The target is Stage 0 sporulation protein A homolog from Oscillospiraceae.

Target sequence: MDRILIAAGSDKHVSALVGQLKEIFPGVRFSSASTGREARRAVSEQDFDMMVVSCPLPDENGIDLAEFVYSSSDAMCVLLVKGDISDDVADRVEDFGAMVISKPLNREIFYRAMRFTAAARKRMLGIRSENIKLQKKLEEIRSVNRAKLALMQYLGFTEQQAHRYIEKEAMDMRCTKLEVARKVIKMYEV

Starting nanobody (both chains are numbered sequentially): QVQLVESGGGLVQAGGSLRLSCAASGIIFSNLAMAWYRQDPGKQRALVARILGDDLLSYDDSVKGRFTISRDNAKNTVHLQMNSLKPEDTAVYYCNAFDLKRYPDYWGQGTQVTVSS

Predicted structure:
Amino acid sequence: MDRILIAAGSDKHVSALVGQLKEIFPGVRFSSASTGREARRAVSEQDFDMMVVSCPLPDENGIDLAEFVYSSSDAMCVLLVKGDISDDVADRVEDFGAMVISKPLNREIFYRAMRFTAAARKRMLGIRSENIKLQKKLEEIRSVNRAKLALMQYLGFTEQQAHRYIEKEAMDMRCTKLEVARKVIKMYEV
Amino acid sequence: QVQLVESGGGLVQAGGSLRLSCAASGIIFSNLAMAWYRQDPGKQRALVARILGDDLLSYDDSVKGRFTISRDNAKNTVHLQMNSLKPEDTAVYYCNAFDLKRYPDYWGQGTQVTVSS
């Protein structure tokens, strides 16, 4: 947890939140925004690990920031709302993975919620990294299959013969099957 | 039955040229990847060049631009034109036919190429 953005309508609220969050995340850097417009600009210009919003803000209720953060950054969003609307807000922002906490804040509940939010973000970033690796593997499989089809069409190979050629060539040339596949595709698929 | 016979090796000075030939009998060329490998003493055979069909060519990086593999399907022969020869090119060169349906590959007996400085 390196950077937190606090969106709150008063300096008093910002200072209170900074004090509590410093205890949870020692060494974290804080930025503040006094309006929803300022918060949106800050998220667009800088990377944050978390955005904490004390709803409402002077220019908007702040609840829609959950969707904005979800679509535009890797930051986790935490909404602090009045207890009488907290369940309704949680239902509204459920798909954006935002944490909703009732005001007035309970110190122990806030502490636990912030730690769980940080852990959840870490897990989500790990899943994204794995997804990227899998997409790269899928692209390689697709390219190798295209190369096999080209060898089958233009040289009359069976699938097993095309497979065996690509493996042999990759081994002998000390290159990847993807590199062999690209060469075959370039030769026969113009 | 299947025979691969190499010819054209010998002793040559650095900067010179040789043309290796491989005559194949008892086998149909159209289904084969034909290749030249080299073997240094105490090492495994390594690919120098491969030709599949008429046009899909592969060369080891050390010989690109100097060596050219070609085939003559009417005569069942494969050639390796070796230009700008270096002492490092000294090795036994083997003709290879890779049958995509079965193991093992077919090999010639090899031809010595020696490049003196």

Every structure and outcome below was computed by a prediction model, and none was measured.

## Variant 1: Positions 50, 52 and 58

For the R50N+L52W+S58R variant, predicted binding deteriorated sharply. The model could not place it reliably, so only the old contacts offered clues. In the binder's CDR2, R50 had formed salt bridges with target E169 and D172, L52 had rested against target L155, F157 and Y165, and S58 had hydrogen-bonded to target E169 and K183. Asparagine removed the charge behind those salt bridges, while the two larger side chains may have crowded the interface.

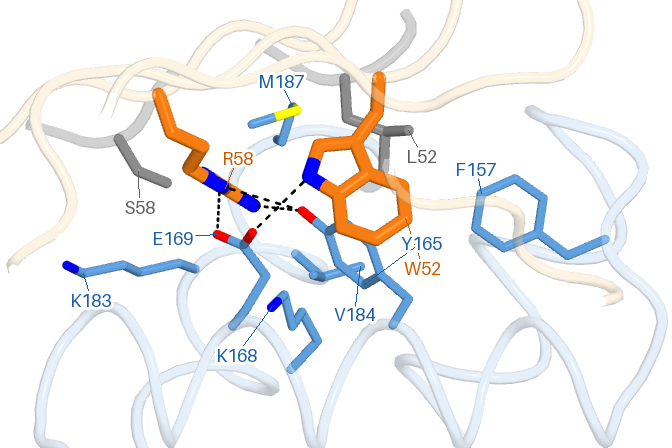
L52W and S58R near target F157, Y165, E169 and K183, with old side chains in gray, new ones in orange and target residues in blue. Here and below, any dashes link polar atoms that lie close in one sampled model; only those that persist from model to model count as bonds in the text.

## Variant 2: Aromatics in two loops

When L52Y+F98W+Y103N was introduced, the modelled complex was tighter, and this became the incumbent. Binder Y52 kept target L155 and F157 but gave up Y165. In CDR3, W98 reached that same tyrosine while retaining the old phenylalanine's contacts with target R164 and K168. Binder N103 let go of target R164.

Tryptophan's broad ring suits both an aromatic neighbor and the long hydrocarbon stems of arginine and lysine. That may have helped, though no replacement could be credited alone.

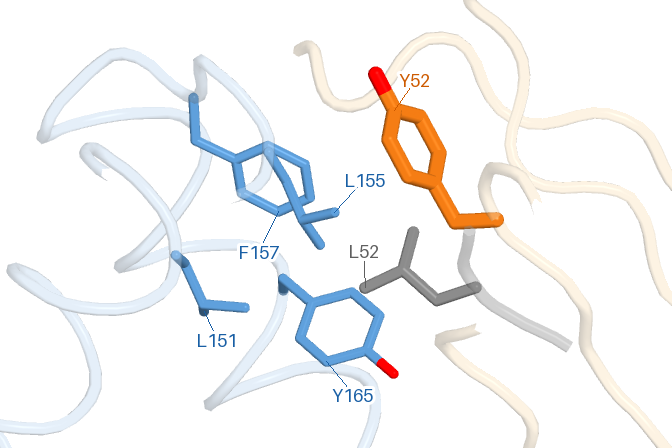
L52Y beside target L151, L155, F157 and Y165.

## Variant 3: Small hydroxyl side chains

For G53T+K101S+R102T, the model expected binding to fall steeply, and it found no convincing pose. Binder G53 had made no lasting target contact, K101 had only grazed target R164, and R102 had leaned on that arginine despite their like charges. These modest contacts did not explain the drop. Glycine may have allowed a CDR2 shape that threonine could not adopt.

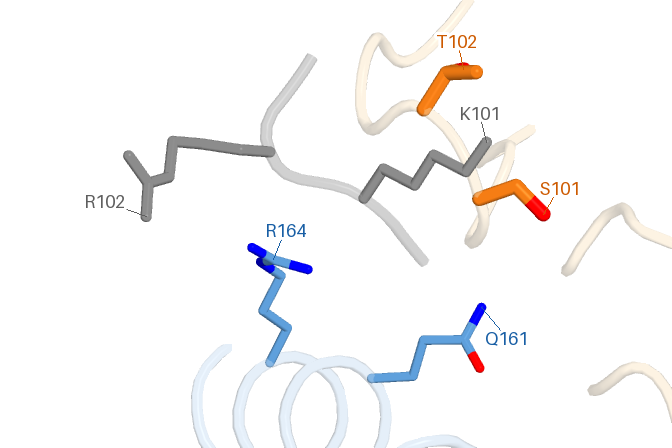
K101S and R102T, overlaid on the earlier pose, near target Q161 and R164.

## Variant 4: Along CDR2

The L56V+S58E+Y59H variant was predicted to bind far more weakly than the incumbent, with no dependable pose. Binder L56 had nestled against target L155, Y165 and M187, which the shorter valine might struggle to span. Glutamate at binder position 58 put a longer, acidic side chain where serine had hydrogen-bonded to target E169. Binder Y59 had merely brushed target M173.

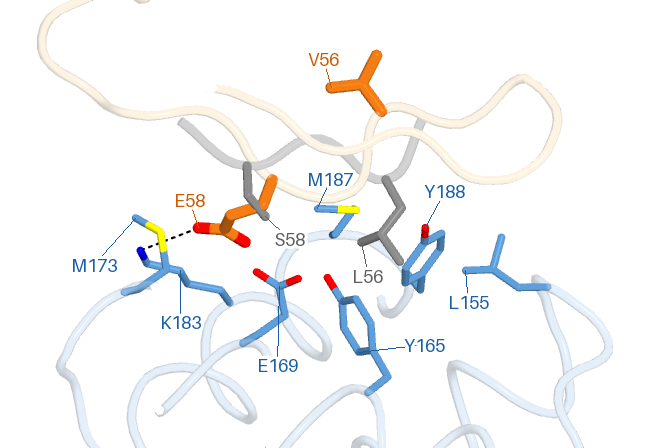
S58E and L56V among target L155, Y165, E169, K183 and M187.

## Variant 5: The middle of CDR3

For the L100P+K101S+R102T variant, binding probably deteriorated badly, and its placement was uncertain. Binder L100 had lain against target F157 and Q161, while K101 and R102 had met target R164. Proline has less reach than leucine and restricts the backbone, so it could have disturbed both the packing and the loop.

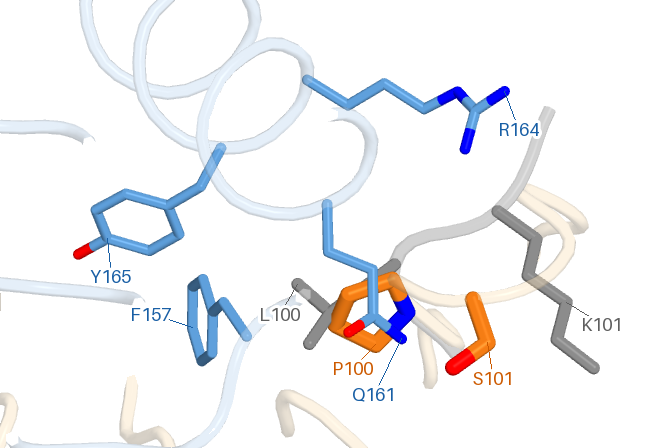
L100P and K101S, overlaid on the earlier pose, near target F157, Q161, R164 and Y165.

## Variant 6: Positions 55, 57 and 101

With D55T+L57I+K101S introduced, the predicted complex was tighter, making this the new incumbent. Binder D55 had only skimmed target M187 and Y188, whereas T55 both hydrogen-bonded to Y188 and packed against it. Threonine's hydroxyl and methyl groups suit that double role.

Next door, binder L56 gained target L151 and a backbone hydrogen bond to Y188. Binder I57 lost leucine's backbone bond to target K183, and S101 stayed peripheral, while the L100 backbone bonded to target R164. Better seating around target Y188 plausibly contributed to the gain.

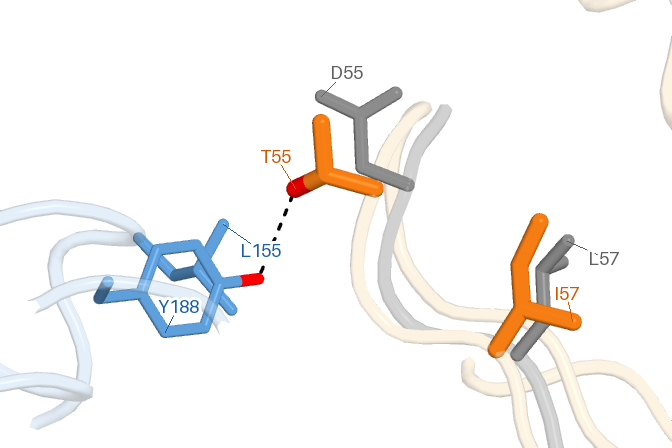
D55T and L57I near target L155 and Y188.

## Variant 7: Charges in CDR2

For L56E+S58R+S101Q, the model expected a large fall in binding and settled on no reliable arrangement. Glutamate put a charge where binder L56 had met the largely hydrophobic target L151, L155, Y165 and M187. Arginine at binder position 58 might have paired with target E169, but could have been too long for serine's place. Binder S101 had offered little contact to lose.

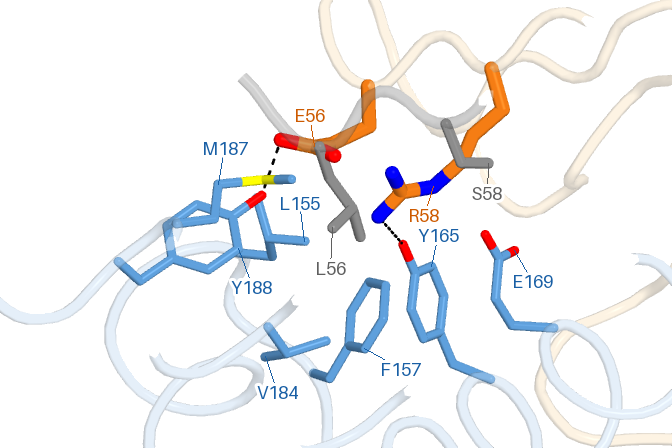
L56E and S58R near target L155, Y165, E169, M187 and Y188.

## Variant 8: Positions 55, 98 and 101

The T55D+W98F+S101K variant, which restored three starting residues, had much weaker predicted binding than the incumbent. Binder D55 still hydrogen-bonded to target Y188 but no longer packed against it, and L56 lost target L151 and its backbone bond to Y188. Binder F98 dropped target Y165, although L100 picked it up, and K101 made only glancing contacts. A hydrogen bond from position 55 was apparently not enough to preserve the CDR2 fit.

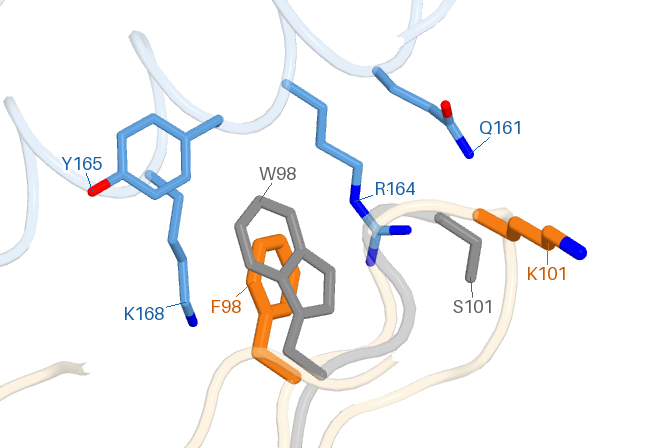
W98F and S101K beside target Q161, R164, Y165 and K168.

## Variant 9: Valine, proline and threonine

For the T55V+L100P+R102T variant, binding probably deteriorated greatly. Binder V55 was the counterpart of aspartate: it packed against target Y188 but had no hydroxyl for a hydrogen bond. Binder L56 again lost target L151 and its bond to Y188. In CDR3, P100 kept its backbone bond to target R164 but lost F157, and T102 hardly reached R164. New bonds from binder S101 to target Q161 and R164 evidently did not compensate.

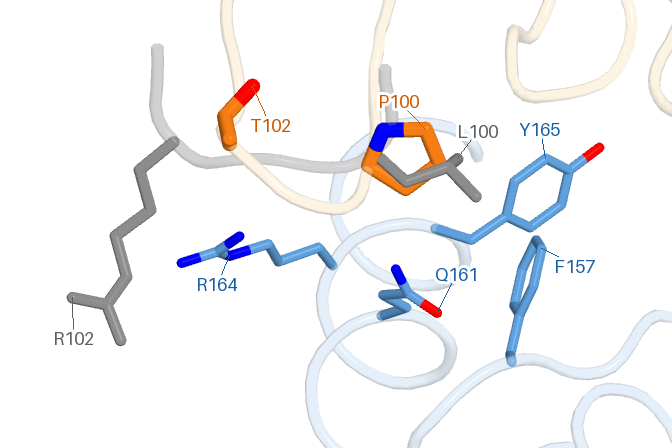
L100P and R102T near target F157, Q161, R164 and Y165.

## Variant 10: Moving an arginine

When D54E+S101R+R102T was introduced, the modelled complex was about as tight as before, and the incumbent stayed. Binder position 54 remained out of steady contact. Binder R101 gained a backbone bond to target R164, while T102 gave up both packing and likely charge repulsion there. Binder L100 and N103 added contacts with target Y165 and R164, respectively.

Since K101S and R102T had now each been tolerated, G53T and L100P became the likelier causes of the drops in variants 3 and 5.

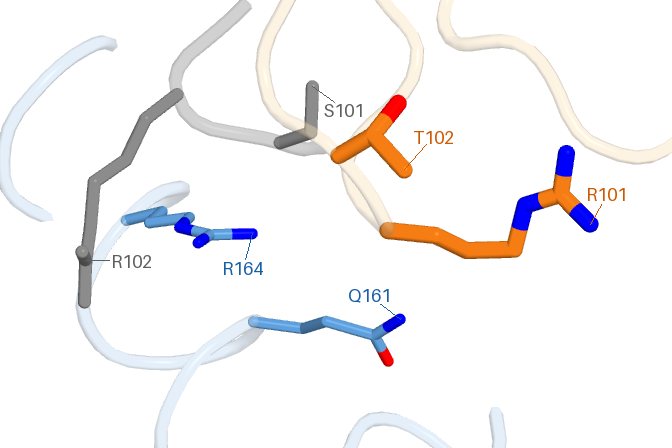
S101R and R102T near target Q161 and R164, with the old binder overlaid on the new pose.

## Variant 11: Positions 52, 59 and 105

For Y52I+Y59F+D105N, the model expected binding to fall. Binder I52 held target F157 but traded L155 for Y165, and F59 touched target M173 as lightly as tyrosine had. Neutral N105 lost the CDR3 salt bridge to target K168, a plausible cost. Binder I57 and S58 gained hydrogen bonds to target K183, but T55 and L56 lost packing against target Y188 and L151, respectively.

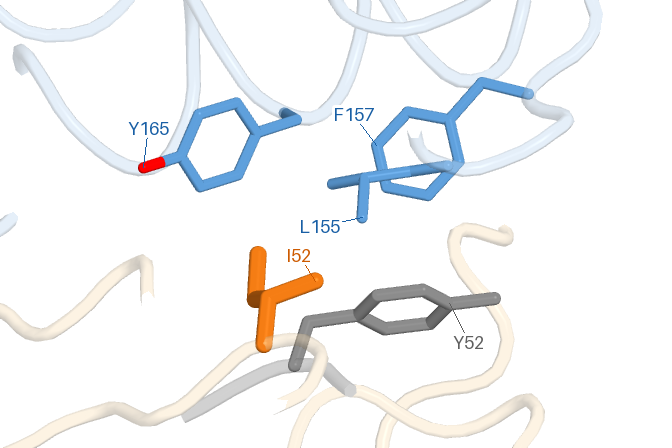
Y52I beside target L155, F157 and Y165.

## Variant 12: Histidine, methionine and lysine

The R50H+Y52M+S58K variant was expected to bind far more weakly than the incumbent, and no trustworthy pose emerged. Histidine is shorter than arginine and mostly neutral, making it a poor substitute in binder R50's salt bridges to target E169 and D172. Methionine removed the ring facing target L155 and F157. At binder position 58, long side chains of either charge had now accompanied large drops, hinting at limited room.

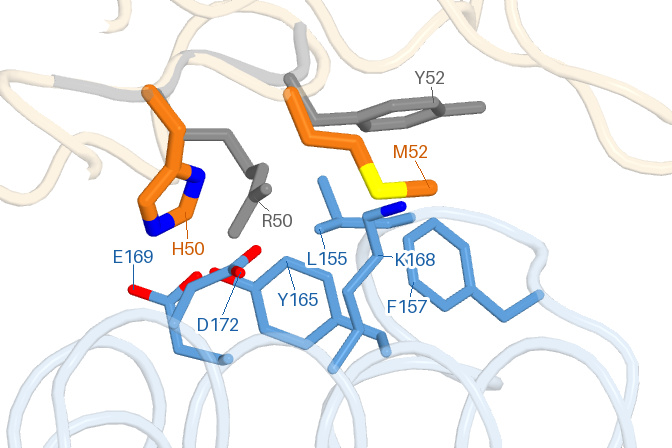
R50H and Y52M, overlaid on the earlier pose, near target L155, F157, E169 and D172.

## Variant 13: Two phenylalanines and a lysine

For the Y52F+W98F+S101K variant, binding probably deteriorated. Binder F52 kept target F157 but lost L155, F98 again ceded target Y165 to L100, and R102 moved off target R164. Binder K101 remained marginal. The decline was milder than in variant 8, which shared both CDR3 replacements, suggesting that T55D cost more than Y52F in that setting.

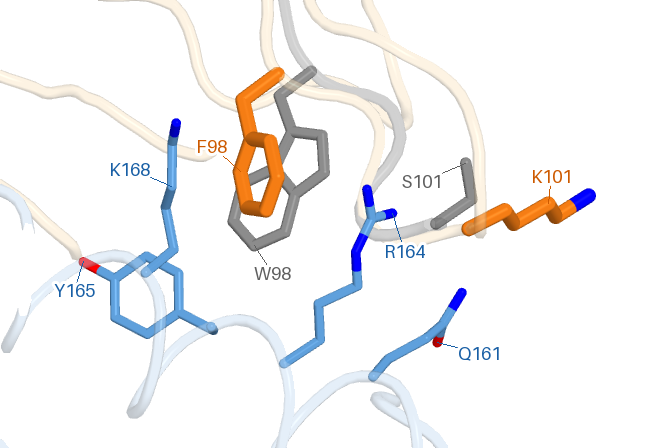
W98F and S101K near target Q161, R164, Y165 and K168.

## Variant 14: Positions 52, 56 and 100

When Y52H+L56Q+L100I was introduced, the predicted complex was much weaker and its geometry unresolved. Histidine and glutamine brought more polar groups to the patch around target L151, L155 and F157, previously covered by binder Y52 and L56. Isoleucine kept binder position 100 hydrophobic, but its branching next to the backbone may have fitted target F157 and Q161 less well.

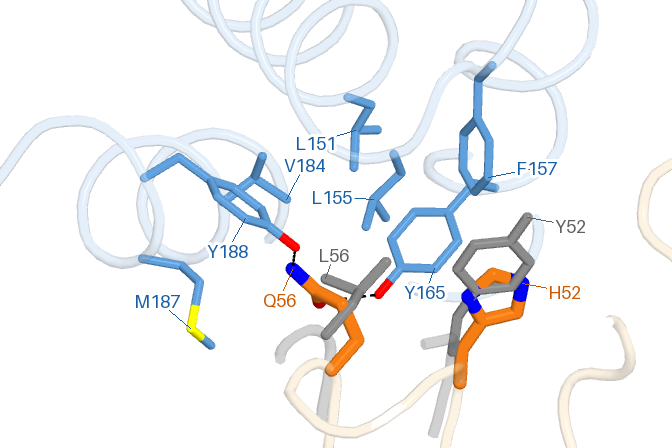
L56Q and Y52H among target L151, L155, F157, Y165 and M187.

## Variant 15: Along CDR3

For L100G+S101T+D105E, the model expected binding to fall a long way. Binder E105 preserved the salt bridge to target K168, and T101 grazed target R164 as serine had. Binder G100, however, lost leucine's packing against target F157 and Q161 and its backbone bond to R164, making it the likeliest cause. The CDR2 grip on target L151 and Y188 also loosened.

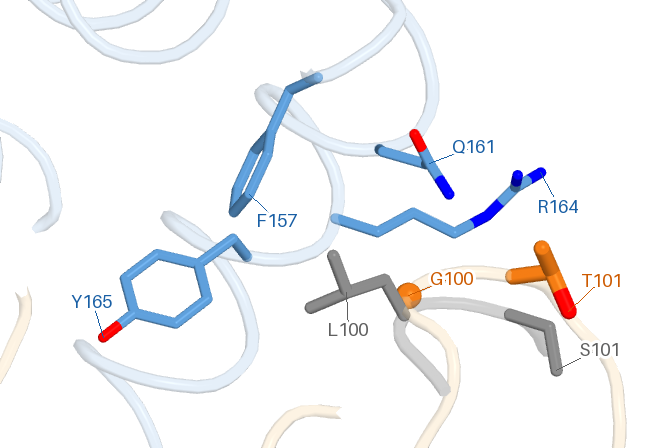
L100G and S101T near target F157, Q161, R164 and Y165.

## Variant 16: Positions 50, 99 and 101

The R50L+D99R+S101Y variant had far weaker predicted binding than the incumbent and could not be placed with confidence. Leucine could not replace binder R50's salt bridges to target E169 and D172. Binder D99 and S101 had only brushed target Q161 and R164, respectively, but arginine and tyrosine added bulk, and the former brought positive charge toward an already basic stretch.

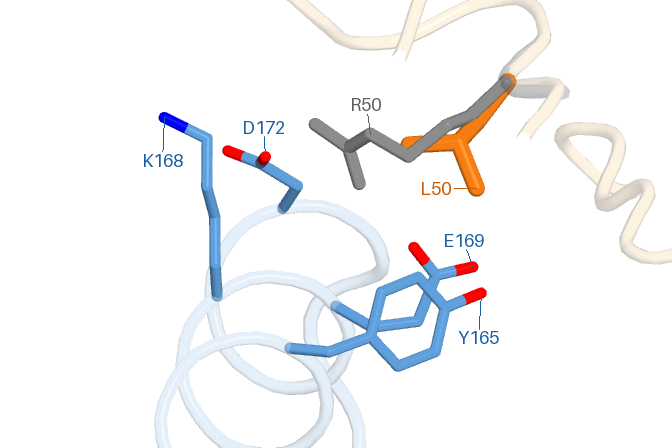
R50L, overlaid on the earlier pose, near target Y165, K168, E169 and D172.

## What the predictions favor

The best design was variant 6, carrying L52Y+D55T+L57I+F98W+K101S+Y103N. Its predicted binding was far better than the starting nanobody's, with moderate confidence in the modelled interface.

Final sequence: QVQLVESGGGLVQAGGSLRLSCAASGIIFSNLAMAWYRQDPGKQRALVARIYGDTLISYDDSVKGRFTISRDNAKNTVHLQMNSLKPEDTAVYYCNAWDLSRNPDYWGQGTQVTVSS

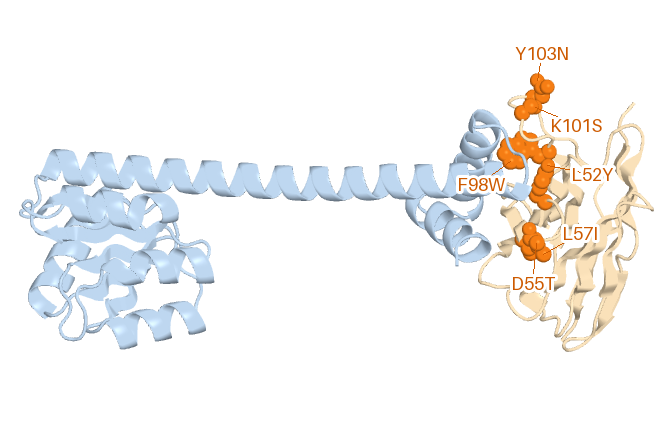
The final complex, with the target in pale blue, the binder in pale orange and side chains that differ from the start as orange spheres.

Because replacements always came in threes, preferences at single positions remain inferences. The predictions favored covering the target's hydrophobic patch with binder Y52 against L155 and F157, and binder L56 against L151, L155, Y165 and M187. At its edge, binder T55 supplied both packing and a hydrogen bond to target Y188. In CDR3, they favored the broad W98 ring across target R164, Y165 and K168, with binder L100 against target F157 and Q161.

On the polar side, they favored a long, positive residue at binder position 50 for target E169 and D172, a small hydrogen-bonding serine at 58 for E169, and an acid at 105 for K168. Framework Y37 and L47, never varied, added contacts around target D172 and M173.

Binder positions 54, 101 and 102 looked more forgiving. The predictions argued against removing the charge at binder position 50, replacing G53, shortening L56 or making it polar, putting long charged residues at 58, and using proline or glycine at 100.